The target is a bacterial acyl carrier protein.

Target sequence: MDDTELRSIVIATLKEIAPEIEEAGLRPERPLRQQVDLDSMDWLNFLVGLAGRLAVEIPEADYRKLATVNDLVAYLRDARRRAG

Starting nanobody, numbered sequentially along the chain: EVQLLESGGGEVQPGGSLRLSCAASGFTGRIELSSWYRQAPGKQREWVSTIQSSGSTFYAESVKGRFTISRDNAKNTLYLQMSSLRAEDTAVYYCAKLVRADGNGSGYFSLIFYWGQGTLVTVKP

Structure prediction before any mutation:
Amino acid sequence: MDDTELRSIVIATLKEIAPEIEEAGLRPERPLRQQVDLDSMDWLNFLVGLAGRLAVEIPEADYRKLATVNDLVAYLRDARRRAG
Amino acid sequence: EVQLLESGGGEVQPGGSLRLSCAASGFTGRIELSSWYRQAPGKQREWVSTIQSSGSTFYAESVKGRFTISRDNAKNTLYLQMSSLRAEDTAVYYCAKLVRADGNGSGYFSLIFYWGQGTLVTVKP
Repeated sequence: MDDTELRSIVIATLKEIAPEIEEAGLRPERPLRQQVDLDSMDWLNFLVGLAGRLAVEIPEADYRKLATVNDLVAYLRDARRRAG
Repeated sequence: EVQLLESGGGEVQPGGSLRLSCAASGFTGRIELSSWYRQAPGKQREWVSTIQSSGSTFYAESVKGRFTISRDNAKNTLYLQMSSLRAEDTAVYYCAKLVRADGNGSGYFSLIFYWGQGTLVTVKP
């Protein structure tokens, strides 16, 4: 799975929480929670959805690595390689 | 000890039906979702369907309208009802559960997968 596919899954999962979002309106290098109004439960549900869709684990210690869309894609790429 | 045991796989003709079961035991954390994945020979494992703790269900586009995920909480069993089976559905099917494990009390949670051993579904040409 390449970064383009991972990015599409990230956006699709985000739209499940916030359907009004358009990918073109997001800056992938900027903190996602500064661009989309997600409360703590929304954020957890988003991460659960990504983990489930991609069959990856997210240790508690790694949450600080998940600020931007670019961060998410890079993290998920590495996590999928570790999961095999 | 956490265990997930799939059953119900077998050989079936195109257009046929099978019901897969996944019996769960030994879970102590909160189960966030339960899913089916499949892996055909020489391919990467792919997501098939999910049921969330809320009861909400989701399906890969390739199986929508043909497969139904369900659960029986009293029996700790997850099901996948497969119908209108096709040759491309041939795969080993895996049950998996994503569990919220408590962190260090910080309000963050680790998300951990548990996997079954798999059950083979063969749809004959």

All structures and binding effects described here were computed, and none was measured at the bench.

## Step 1: Leu33→Phe and Phe113→Leu

The binder's Leu33, in CDR1, rested on target Val48 and Gly52. Its Phe113, in CDR3, covered target Ala51, Gly52 and Ala55 through Glu57, with a backbone hydrogen bond to Glu57.

For this pair of swaps, the predicted binding verdict was unfavorable, so the starting design remained the template. The variant could not be placed reliably. Crowding at 33 or loss of the broad ring at 113 could have been responsible.

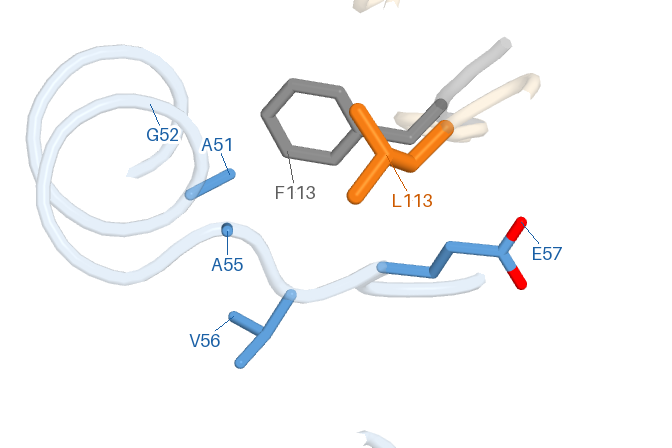
Phe113→Leu beside target Ala51, Ala55 and Glu57, with the old side chain gray, the new one orange and target residues blue. Dashes in these pictures mark polar contacts in a single prediction; the discussion ignores those that don't recur across predictions.

## Step 2: Ser110→His and Leu111→Met

In CDR3, Ser110 touched target Pro59 and hydrogen-bonded to the backbone of Glu60. The binder's Leu111 nestled among target Leu47, Val48 and Ile58, pairing backbones with Ile58.

My read of the prediction was a probable loss in affinity. No dependable binding geometry emerged. Both old side chains sat close against the target, perhaps leaving little room for other shapes.

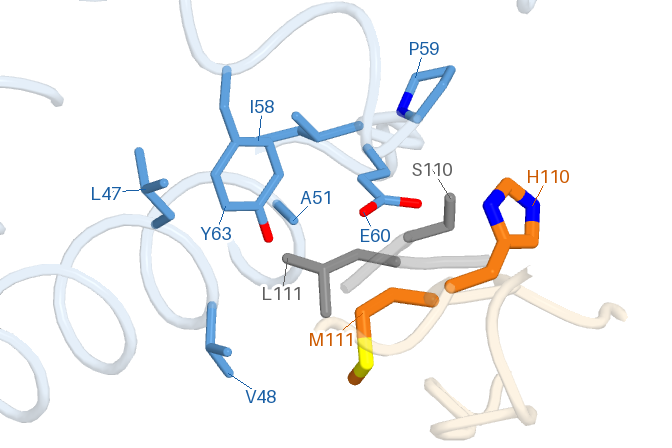
Ser110→His and Leu111→Met overlaid on the template's pose, near target Val48, Ile58, Pro59 and Glu60.

## Step 3: Tyr108→Trp and Ile112→Leu

CDR3's Tyr108 lay against target Glu60 and Tyr63, while its Ile112 grazed target Glu57.

Together, these swaps tended to worsen modelled binding. The new contacts were uncertain; the larger indole may have fitted poorly, but its effect was not isolated.

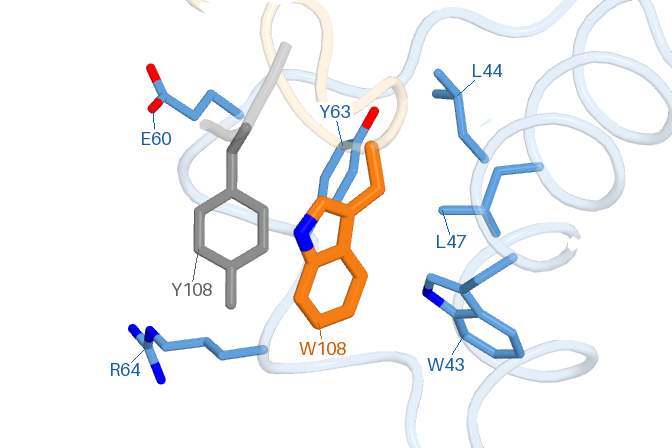
Tyr108→Trp overlaid on the template's pose, near target Trp43, Glu60 and Tyr63.

## Step 4: Asn104→Glu and Ser106→Tyr

Both CDR3 residues hydrogen-bonded to target Glu60, Asn104 through its backbone.

The predicted call was essentially unchanged binding, and the template stayed. The binder's Glu104 kept the backbone bond, Tyr106 found no lasting partner, and Ser110 lost contact with target Pro59. Apparently the Ser106 bond was dispensable, or its loss was offset.

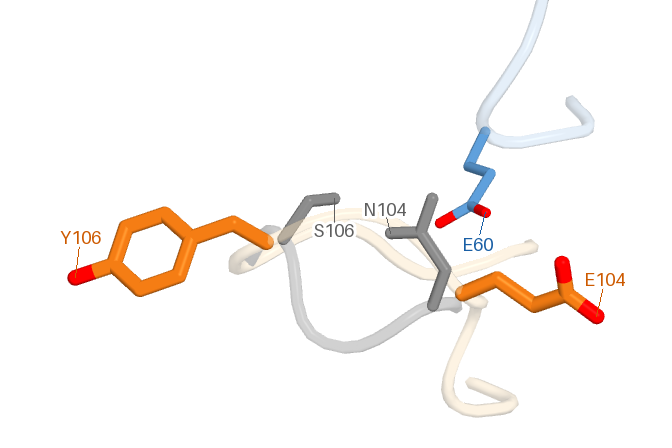
Asn104→Glu and Ser106→Tyr beside target Glu60.

## Step 5: Leu111→Met

This swap came alone, replacing the leucine that met target Leu47, Val48 and Ile58.

Against the template, it likely lost on computed binding, and its placement was unresolved. Methionine is also hydrophobic, so I suspect leucine's branched shape mattered. This swap could by itself have accounted for step 2.

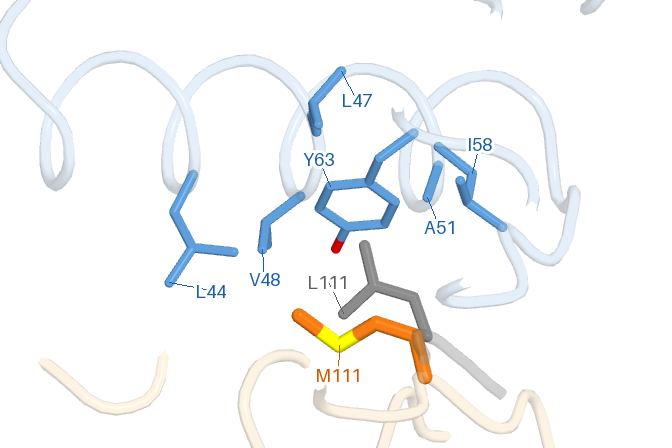
Leu111→Met overlaid on the template's pose, among target Leu47, Val48 and Ile58.

## Step 6: Arg100→Tyr

Arg100, in CDR3, only brushed target Leu44.

The modelled verdict on binding was unfavorable, with no trustworthy arrangement of the complex. So faint a contact did not explain the result; the arginine may have supported the loop or complemented the target's acidic residues.

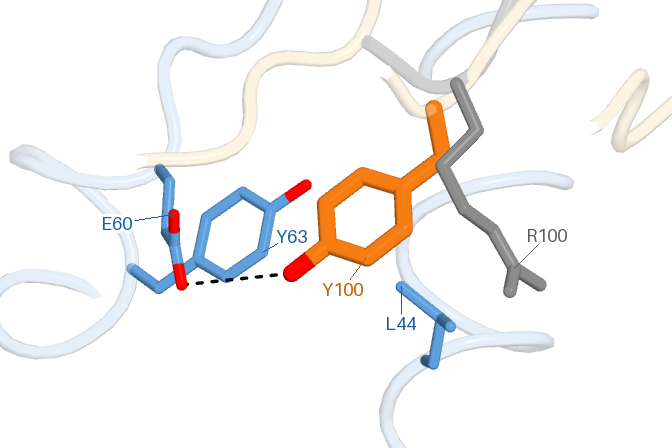
Arg100→Tyr with target Leu44, Glu60 and Tyr63.

## Step 7: Asp102→Tyr

Asp102, further along CDR3, had no persistent contact with the target.

I read this prediction as a probable gain in affinity, and Tyr102 entered the template. It made no stable contact either, so the interface offered no direct explanation. Removing a negative charge may have eased repulsion from the acidic target surface.

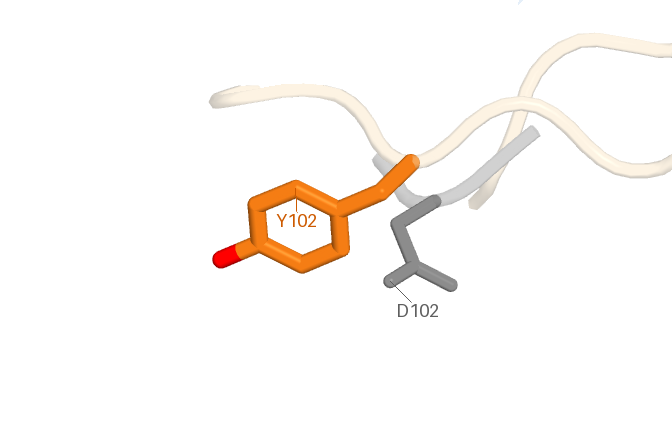
Asp102→Tyr, with no target residue near enough to draw.

## Step 8: Tyr108→Gly and Ile112→Pro

In the new template, Tyr108 leaned on target Glu60 and Tyr63, and the binder's Ile112 on target Glu57.

This combination worsened predicted binding sharply and left no credible pose. Glycine removes a side chain and loosens the backbone, while proline restricts it and removes an amide hydrogen. Either could have disrupted CDR3.

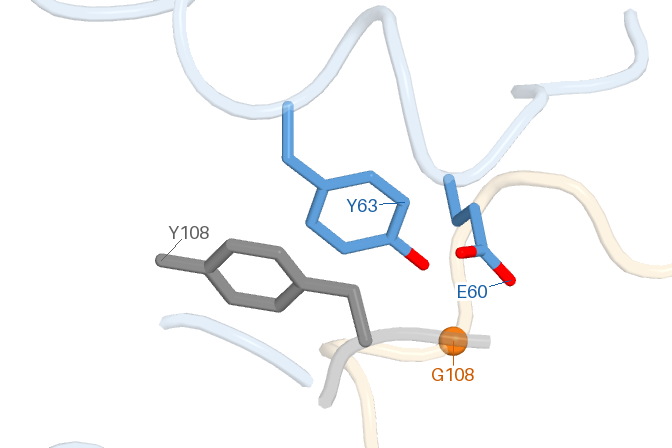
Tyr108→Gly overlaid on the template's pose, beside target Glu60 and Tyr63.

## Step 9: Arg100→Val and Asn104→Asp

These CDR3 residues made only glancing contacts, Arg100 with target Leu44 and Asn104 with target Glu60.

The computed call was greatly reduced binding. No firm contacts could be assigned, but charge was a plausible cause, since both swaps made the loop more negative. Glutamate had been tolerated at 104, whereas both variants lacking Arg100 fell back, so I lean toward the missing arginine.

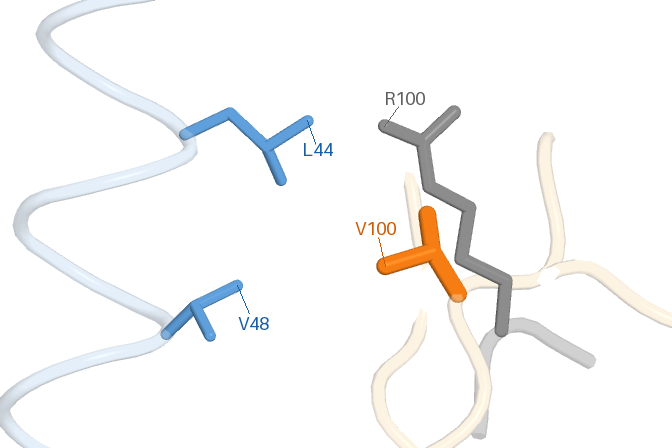
Arg100→Val near target Leu44 and Val48.

## Step 10: Ile112→Arg and Phe113→Asn

The binder's Ile112 contacted target Glu57, and its Phe113 spanned target Ala51 and Ala55 through Glu57.

Set against the template, the pair was expected to lose heavily on binding. With the pose uncertain, nothing supported a salt bridge from the new arginine to Glu57. Two polar replacements probably sacrificed hydrophobic packing.

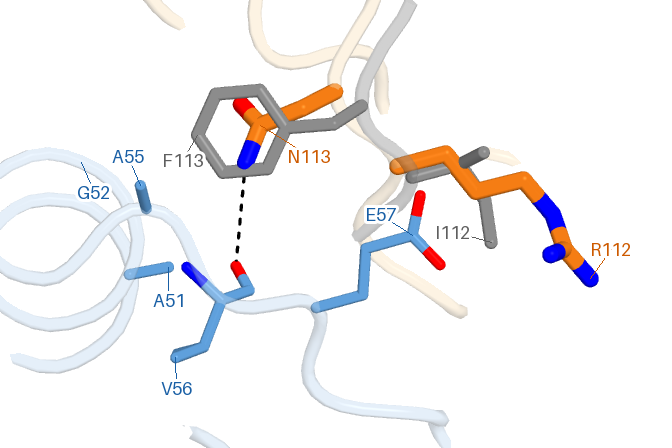
Ile112→Arg and Phe113→Asn beside target Ala51, Ala55, Val56 and Glu57.

## Step 11: Thr57→Ile

The binder's Thr57, in CDR2, had no regular partner on the target.

Here the predicted binding verdict was favorable, and Ile57 was carried forward. It did not engage the target consistently either, leaving the gain unexplained. Isoleucine suits β-strands and may have improved packing within the nanobody.

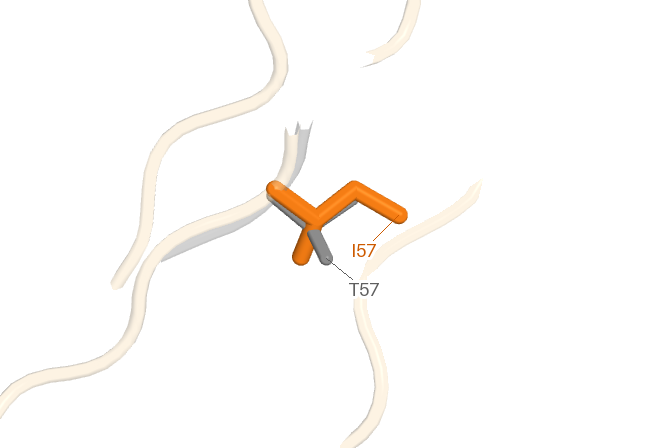
Thr57→Ile, with no target residue within drawing range.

## Step 12: Leu33→Phe and Tyr108→Arg

The binder's Leu33 still sat on target Val48 and Gly52, and its Tyr108 on target Glu60 and Tyr63.

My read was a large drop in predicted affinity, and the complex was poorly defined. Phe33 had now appeared in two losing pairs, consistent with crowding against the target helix, though a charged residue at 108 could also have hurt.

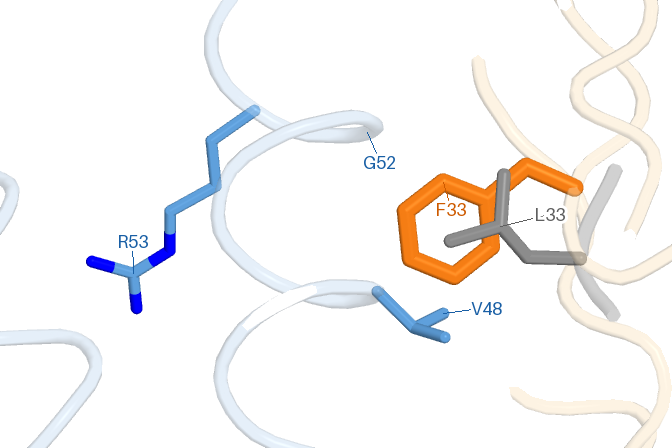
Leu33→Phe beside target Val48, Gly52 and Arg53.

## Step 13: Leu111→Val

The template's Leu111 pressed against target Val48 and Ile58 and shared a backbone hydrogen bond with Ile58.

Shortening it worsened modelled binding severely and left its position in doubt. Valine probably could not reach as far into the hydrophobic patch. With methionine also disfavored, both length and shape seemed to count.

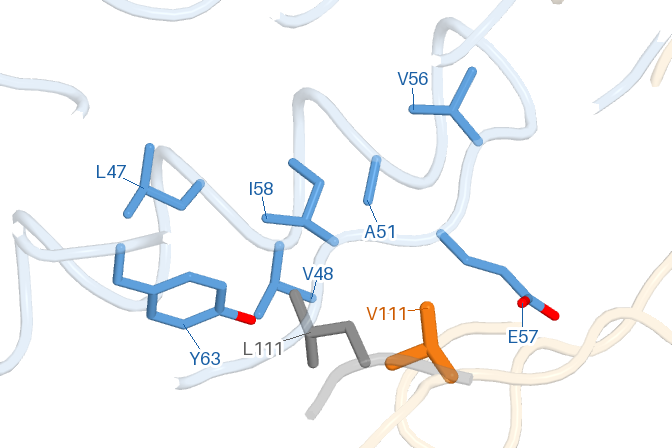
Leu111→Val among target Leu47, Val48, Ala51 and Ile58.

## Step 14: Phe58→Tyr and Tyr108→Leu

CDR2's Phe58 touched target Glu16, while CDR3's Tyr108 met target Glu60 and Tyr63.

The predicted call was much stronger binding, and both swaps joined the template. The binder's Tyr58 stayed on Glu16, its Leu108 kept Glu60 but gave up Tyr63, and its Leu98 gained contact with target Val48. A compact leucine may have let CDR3 settle more snugly, although this step did not separate the swaps.

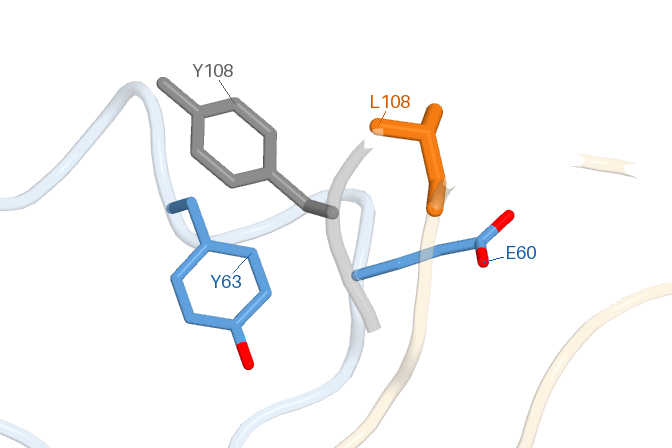
Tyr108→Leu beside target Glu60 and Tyr63.

## Step 15: Leu33→Val and Phe113→Trp

The binder's Leu33 bridged target Val48 and Gly52, and its Phe113 lay over target Ala51 and Ala55 through Glu57.

Against the template, this pair lost by a wide margin on computed binding. Trp113 added hydrogen bonds to the target backbone at Ala51 and Val56, and the binder's Leu98 and Leu111 gained contacts. However, Val33 merely skimmed target Gly52, framework Tyr37 let go of target Gly52 and Ala55, and framework Trp47 left target Arg53. The local gains seemed to come at the cost of the neighboring framework contacts.

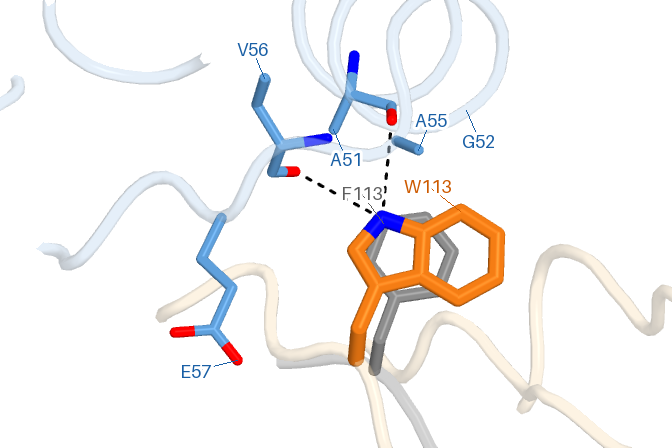
Phe113→Trp with target Ala51, Gly52, Ala55, Val56 and Glu57.

## Step 16: Gly29→Ser and Tyr58→Phe

Gly29, in CDR1, made no sustained target contact, while CDR2's Tyr58 rested against target Glu16.

I read the prediction as a probable affinity gain, and both swaps were kept. Ser29 found no lasting partner and Phe58 retained the Glu16 contact, so contacts did not explain it; serine may have steadied CDR1. The hydroxyl at 58 appeared unnecessary, pointing indirectly to Leu108 in step 14.

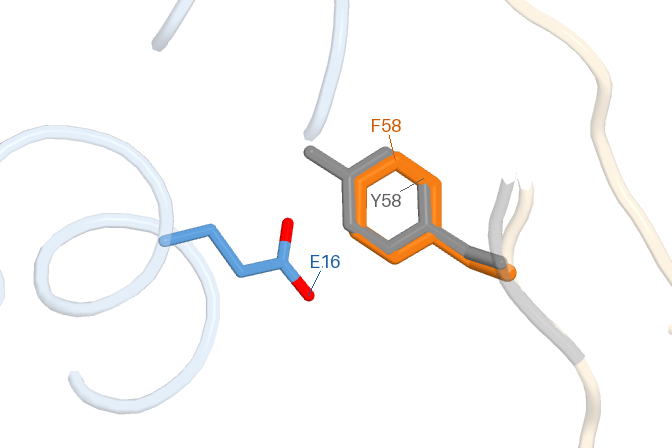
Tyr58→Phe beside target Glu16.

## The best design and what the target favors

The step 16 variant was the best overall, with a confidently modelled interface and far better predicted binding than the start. It carried Gly29→Ser, Thr57→Ile, Asp102→Tyr and Tyr108→Leu.

Final sequence: EVQLLESGGGEVQPGGSLRLSCAASGFTSRIELSSWYRQAPGKQREWVSTIQSSGSIFYAESVKGRFTISRDNAKNTLYLQMSSLRAEDTAVYYCAKLVRAYGNGSGLFSLIFYWGQGTLVTVKP

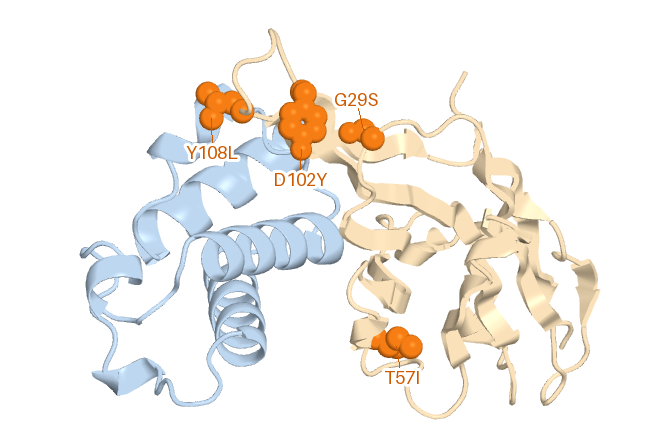
The final complex, with the target pale blue, the binder pale orange and side chains that differ from the start as orange spheres.

The predictions favored a largely hydrophobic CDR3 stretch from 108 to 113, hydrogen-bonded to target Glu57, Ile58, Glu60 and Tyr63. The clearest preference was leucine at binder position 111, against target Val48 and Ile58. Paired swaps also suggested leucine at 33 and 108, isoleucine at 112, and phenylalanine at 113 over the target's small alanines. The binder's aromatic Tyr37, Trp47, Phe58, Phe109 and Trp115 filled out the interface, though of these only 58 was varied.

The predictions argued against reshaping Leu111 or removing Arg100 and, less directly, against glycine, proline or charged residues in the CDR3 contact stretch. Extra hydrogen bonds did not help when framework contacts were lost. They favored keeping that whole surface seated, with room for improvement at binder positions outside it, such as 57 and 102.